Side-chain edits to an antibody Fv against a VapC family toxin

The target was a type II toxin-antitoxin system VapC family toxin from Candidatus Methanoperedenaceae: MTESKKPGSKIILDTCVLLEYFLNSKKADEVEKLLNKIVSGELEGHISSSTITEITTIFIRENAENKIPEVLDFLKNSFLIIDTTPEIAFLAGTIKAKYQTREKGLSHVDAVICASAILFDCTIVTYDSEFDRVSEVIIKRPQNIK

The starting Fv, numbered sequentially along each chain, was: VH: QVQLKQSDAELVKPGASVKISCKASGYTLKPNVIHWVKQKPEQGLDWIGYIQVKEGEAKYNEKFKDKVTLTADKSSSTASMHLNSLTSEDSAVYFCKRIFNRSSYWGQGTTLTVSS VL: DILMTQSHKFMSTSVGDRVSITCKASQDVYTRVAWYQQKPGRSPKVLIYSASYRATGVPDRFTGSGSGTDFTLTISNVQSEDLTDYFCQQFNDLPFTFGVGTKLELK

In silico complex, binder last:
Amino acid sequence: MTESKKPGSKIILDTCVLLEYFLNSKKADEVEKLLNKIVSGELEGHISSSTITEITTIFIRENAENKIPEVLDFLKNSFLIIDTTPEIAFLAGTIKAKYQTREKGLSHVDAVICASAILFDCTIVTYDSEFDRVSEVIIKRPQNIK
Amino acid sequence: QVQLKQSDAELVKPGASVKISCKASGYTLKPNVIHWVKQKPEQGLDWIGYIQVKEGEAKYNEKFKDKVTLTADKSSSTASMHLNSLTSEDSAVYFCKRIFNRSSYWGQGTTLTVSS
Amino acid sequence: DILMTQSHKFMSTSVGDRVSITCKASQDVYTRVAWYQQKPGRSPKVLIYSASYRATGVPDRFTGSGSGTDFTLTISNVQSEDLTDYFCQQFNDLPFTFGVGTKLELK
């Protein structure tokens, strides 16, 4: 814990968390409670710019392209969007290589989220258990965010 | 385009109660949390609390807990602030707002005057 | 409750000057501070969020700095429309308290 950072108040959301909300899955109400804490100002929310790529792709595939401007406006106003700089890209590659096994590996975007979390001192919020292996980051499930 | 529209100015007598409303428009997919702020002339701004419009859950500044009740109507996207047992100290401009990182949506303000 | 102190209720300046408005928190609020501008009879407008990020549409002459307990809003090349009220607010803990404000006046 650094002297200048409030533990757990800075979070970065994995794309899967946002998709549960936007696609109105059975977990949507749980994610909405988390989003309310971000929009209320109680939490400082972050997303990777790669999350915008993933959400845009899914919305087009689900024939919901007409909703993309509204969703992007929400994301842009509610989150700090972390770009994949060369520094983040390098660290992401290091993490991806370190935790790659024959049977398991982090996706490119998951590695970028990990690198972003390290450099911005964020807790990663995700449903994906693959993040639990990465010892450099703190992981929480949406339901466990106070 | 997001808009927060507040109810009209009120002139009321001490001891009465009043309801100030705030209607949000332009949202369909987003969480809607409405904050309330009090501004007295020359005294700055006081954060009153917020309400989650869909869930109806509210949080209050302890300073206002016995004075203010926040409610919401999900179907009309309207948040309301109820002030009870009014005194001259309650005369102020009251704002509703959404808080977020990059831009600000404030209602136009509702002036409450408590006068005998 | 976290107290946000703006030590100068009034500050005098001239058009074209550089002015710095300060805000001090009674405890560590990290970077969870916003700055607002308010013109008479109007709603406040956010200028700076998270201590140093300019809000959409805010001119480059407004900059925010600081972390921990000491925060500064700097206005370079002051314009006549900048001669109004400025407030800080913390978002570290509920209640999200404001400073009492600083009024920037023509010298």

All structures and outcomes were computed rather than measured, with each effect judged by comparing predicted interfaces.

1. When heavy-chain P31L+V33F was modeled, the complex was greatly destabilized relative to the starting design, which was the first reference. Heavy-chain P31 had rested against target Y21, L35, N36 and F74, a largely hydrophobic helical patch, while V33, also in CDR-H1, had touched target V39 and S40. The variant could not be placed reliably on the target, so its new contacts were unknown. Both edits added bulk and may have crowded the loop, but this variant alone could not separate their effects.

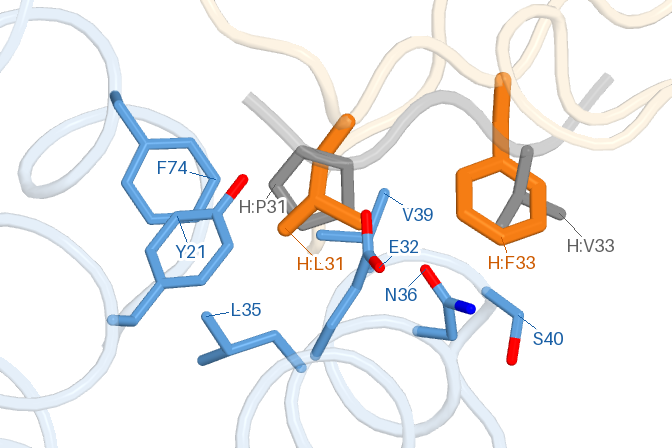
Heavy-chain P31L+V33F near target Y21, L35, V39, S40 and F74, with old side chains in gray, new ones in orange and target residues in blue. Here and below, any dashes link polar atoms that lie close in one sampled model; the text counts only contacts that most of the models share.

2. The heavy-chain P31L variant showed essentially unchanged predicted binding and was not kept. Leucine retained target L35 and F74 but exchanged Y21 and N36 for E32 and V39. The backbone of heavy-chain L29 gained a hydrogen bond to target E70, while heavy-chain E55 lost its bond to target N36, so gains and losses plausibly canceled. Since leucine was tolerated alone, the previous loss probably arose from heavy-chain V33F or from the combination.

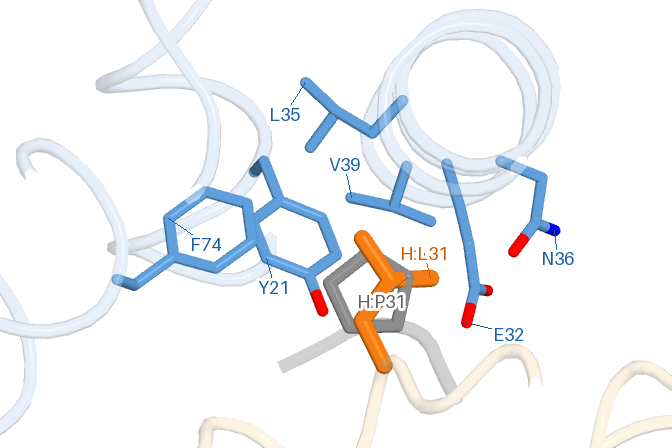
Heavy-chain P31L with target Y21, E32, L35, N36, V39 and F74.

3. The heavy-chain T28P+Y50R variant was predicted to be a far worse binder than the reference and was discarded. Heavy-chain T28 in CDR-H1 had hydrogen-bonded to target E70, and heavy-chain Y50 in CDR-H2 had lain against target S40 while bonding to E42. No dependable binding geometry emerged. Proline lacks threonine's hydroxyl and restricts the backbone, while arginine, despite a charge complementary to glutamate, cannot reproduce a rigid aromatic ring. Either edit could have been responsible.

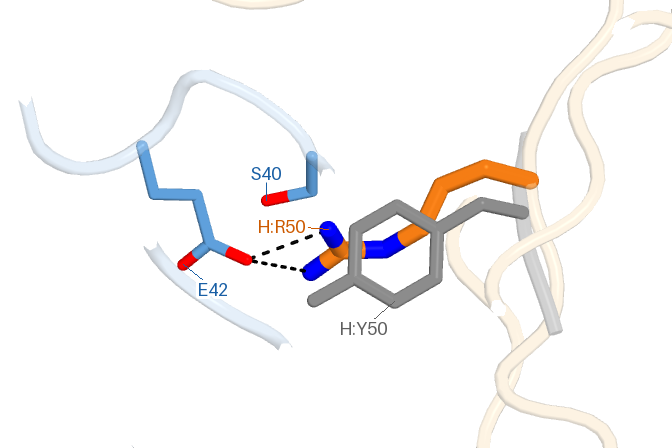
Heavy-chain Y50R with target S40 and E42.

4. For heavy-chain L29F, predicted binding persisted about unchanged, and the reference stayed. In CDR-H1, leucine had contacted target E70 and V71. Phenylalanine kept target E70, gave up V71 and reached the aromatic residues Y21, F22 and F74. A ring suited such neighbors chemically, yet the broader contact brought no clear advantage in this background.

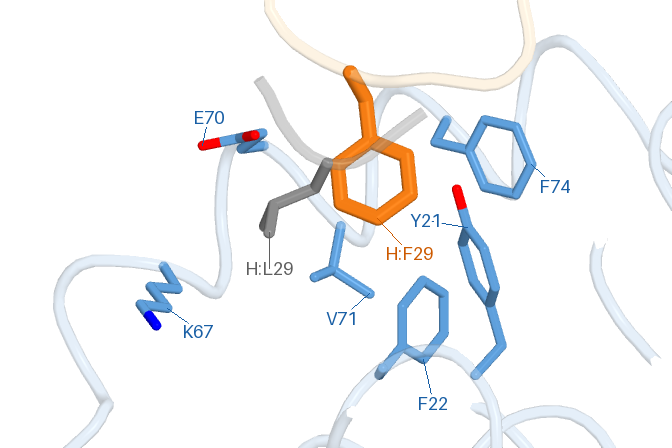
Heavy-chain L29F with target Y21, F22, E70, V71 and F74.

5. When heavy-chain F100S was modeled, the complex was stabilized, and this variant became the reference. The CDR-H3 phenylalanine had simply leaned against target N77, whereas serine maintained the contact and added a hydrogen bond. The likely explanation was that a small hydroxyl side chain matched the polar amide of asparagine better than a large hydrophobic ring did.

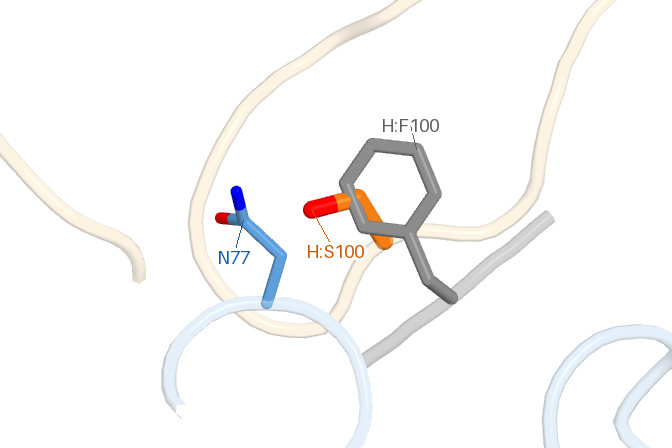
Heavy-chain F100S with target N77.

6. The heavy-chain L29F + light-chain Y30S variant showed improved predicted binding, and both edits were carried forward. Heavy-chain L29 had touched only target E70 in the reference, while phenylalanine also met F22, V71 and F74. Light-chain Y30 in CDR-L1 had lain against target K5 and K6, but serine merely grazed target K10. Elsewhere, light-chain L94 gained contact with target E42, heavy-chain V33 lost target N36, and heavy-chain Y105 lost a hydrogen bond to target N77. Heavy-chain L29F had been neutral earlier, so the gain might have come from the light-chain edit, the pairing or the presence of heavy-chain S100.

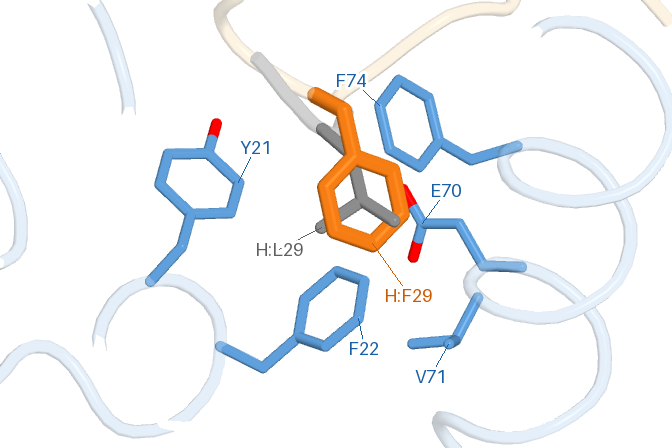
Heavy-chain L29F beside target Y21, F22, E70, V71 and F74.

7. The light-chain S50K variant was computed to be a far worse binder than the reference and was dropped. Serine in CDR-L2 had hydrogen-bonded to target E44. Lysine still touched that glutamate but formed neither a hydrogen bond nor a salt bridge. Target E44 had been paired with light-chain R32 from the start, so another long cation may have fitted poorly there. An opposite charge nearby was no guarantee of a favorable interaction.

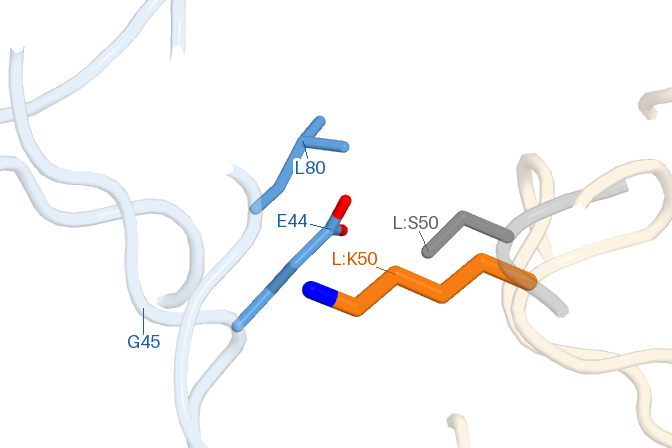
Light-chain S50K with target E44, G45 and L80.

8. For heavy-chain P31L + light-chain N92E, predicted binding improved, making this variant the reference. Leucine preserved proline's contacts with target Y21, L35, V39 and F74 and added E32. In CDR-L3, asparagine had only brushed target K6, whereas glutamate hydrogen-bonded to target S9. Heavy-chain F29 and K30 both gained contact with target Y21, although heavy-chain F29 lost target V71 and heavy-chain E55 lost its bond to target N36. Fuller packing and the new hydrogen bond could both have helped. Leucine alone had been neutral in an earlier background, and glutamate was never tested separately.

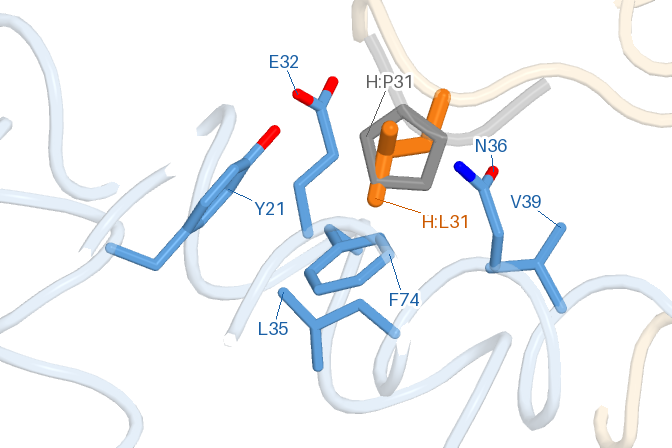
Heavy-chain P31L beside target Y21, E32, L35, V39 and F74.

9. When heavy-chain H35R+N101D was modeled, the complex was severely destabilized, and the reference stood. Heavy-chain H35 had touched target S40 and hydrogen-bonded to its backbone. Heavy-chain N101 in CDR-H3 had made a backbone-to-backbone bond with target N77 and also bonded to the backbone of F79. The variant had no trustworthy predicted placement. Arginine may have been too long, and aspartate, unlike asparagine, cannot donate a side-chain hydrogen bond, but neither explanation was tested alone.

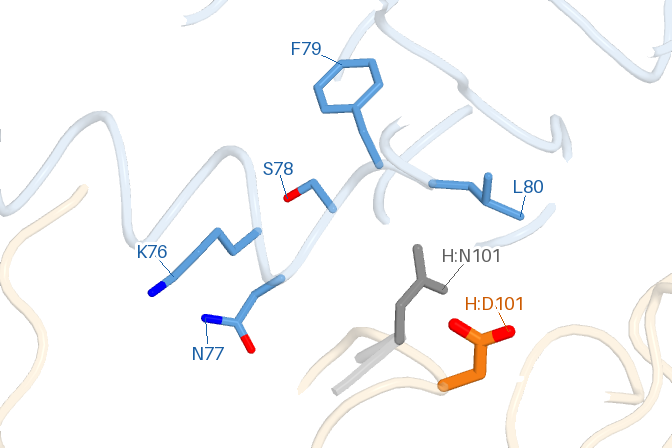
Heavy-chain N101D with target K76, N77, S78, F79 and L80.

10. The heavy-chain T28D + light-chain F96L variant showed sharply reduced predicted binding and was set aside. Heavy-chain T28 had by then only skimmed target E70, while light-chain F96 in CDR-L3 had covered target G41 and E42. The new complex was too uncertain for contacts to be read. Aspartate might have repelled target E70, leucine might have supported the target loop less well than a flat ring, or both.

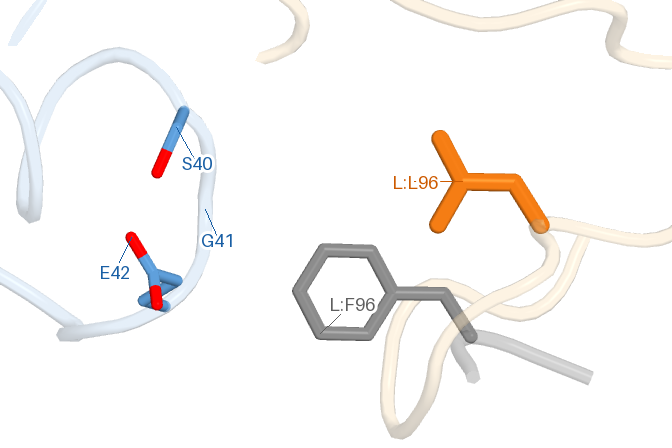
Light-chain F96L with target S40, G41 and E42.

11. The light-chain F91Y+D93E variant was predicted to be a worse binder than the reference and was not retained. In CDR-L3, phenylalanine had made glancing contact with target G41 and E42, and tyrosine did likewise with G41 and E44. Neither acidic residue at light-chain position 93 engaged the target consistently. Light-chain R32 even gained a hydrogen bond to the backbone of target E42, so the contacts did not explain the decline.

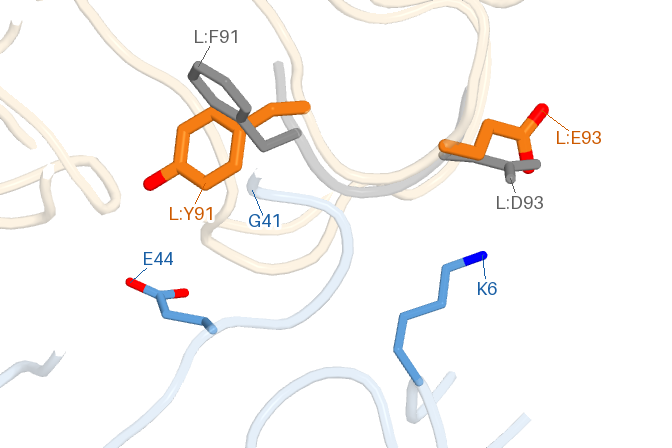
Light-chain F91Y+D93E with target K6, G41 and E44.

12. For heavy-chain Q52I, predicted binding remained about level with the reference, which was kept. Both glutamine and isoleucine at this CDR-H2 position sat against target N36. The contact apparently depended more on filling space than on having an amide.

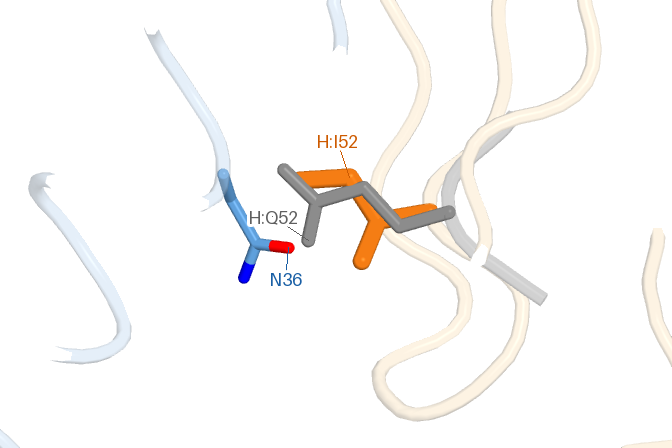
Heavy-chain Q52I with target N36.

13. When heavy-chain N32Q+R102N was modeled, the complex was essentially unaffected, and neither edit was adopted. Heavy-chain position 32 had no persistent target contact before or after. In CDR-H3, arginine had rested against target K76, whereas asparagine hydrogen-bonded to that residue's backbone. Heavy-chain L31 also lost target V39, and these changes may have offset one another.

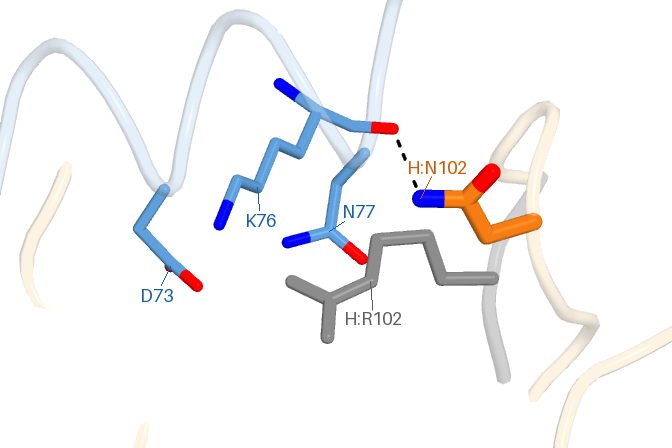
Heavy-chain R102N with target D73, K76 and N77.

14. The heavy-chain S100D variant showed about the same predicted binding, so serine stayed. Aspartate still touched target N77 but lacked the hydrogen bond. This qualified the reading of variant 5: since the bond could be lost without clear cost, replacing a bulky ring with a small polar side chain had probably mattered more than the bond itself.

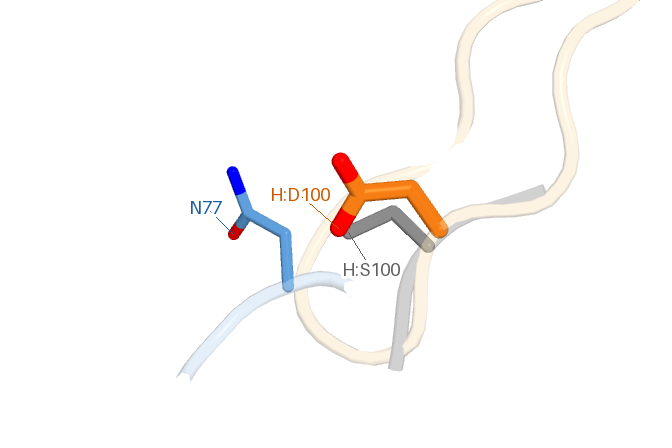
Heavy-chain S100D with target N77.

The best design overall was variant 8, carrying heavy-chain L29F+P31L+F100S and light-chain Y30S+N92E, and it was predicted to bind far better than the start: VH: QVQLKQSDAELVKPGASVKISCKASGYTFKLNVIHWVKQKPEQGLDWIGYIQVKEGEAKYNEKFKDKVTLTADKSSSTASMHLNSLTSEDSAVYFCKRISNRSSYWGQGTTLTVSS VL: DILMTQSHKFMSTSVGDRVSITCKASQDVSTRVAWYQQKPGRSPKVLIYSASYRATGVPDRFTGSGSGTDFTLTISNVQSEDLTDYFCQQFEDLPFTFGVGTKLELK

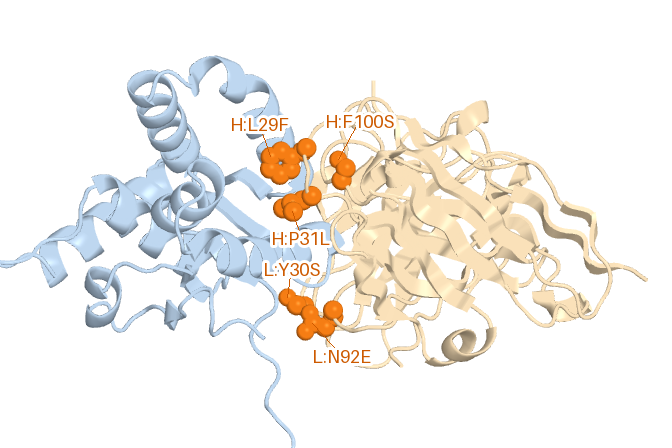
The whole final complex, with the target in pale blue, the binder in pale orange and side chains that differ from the start as orange spheres.

The predictions favored hydrophobic side chains at heavy-chain positions 29 and 31, against the helical patch of target Y21, F22, L35, V39 and F74, although phenylalanine and leucine there brought gains only in variants with other edits. Beside target N77, they favored a small polar residue at heavy-chain position 100. Around target S40 to E44, the best model relied on hydrogen bonds from heavy-chain H35 and Y50 and light-chain S50, salt bridges from heavy-chain K59 and light-chain R32, and the ring of light-chain F96. Heavy-chain N101 bonded to the target backbone and light-chain E92 to target S9, while heavy-chain positions 32, 52 and 102 tolerated the substitutions tried.

The predictions argued most directly against lysine at light-chain position 50 and phenylalanine at heavy-chain position 100, and probably against bulk at heavy-chain position 33. They also strongly disfavored heavy-chain T28P+Y50R, heavy-chain H35R+N101D and heavy-chain T28D + light-chain F96L, and less strongly light-chain F91Y+D93E, though each of those cautions applied to the pair rather than to either edit alone.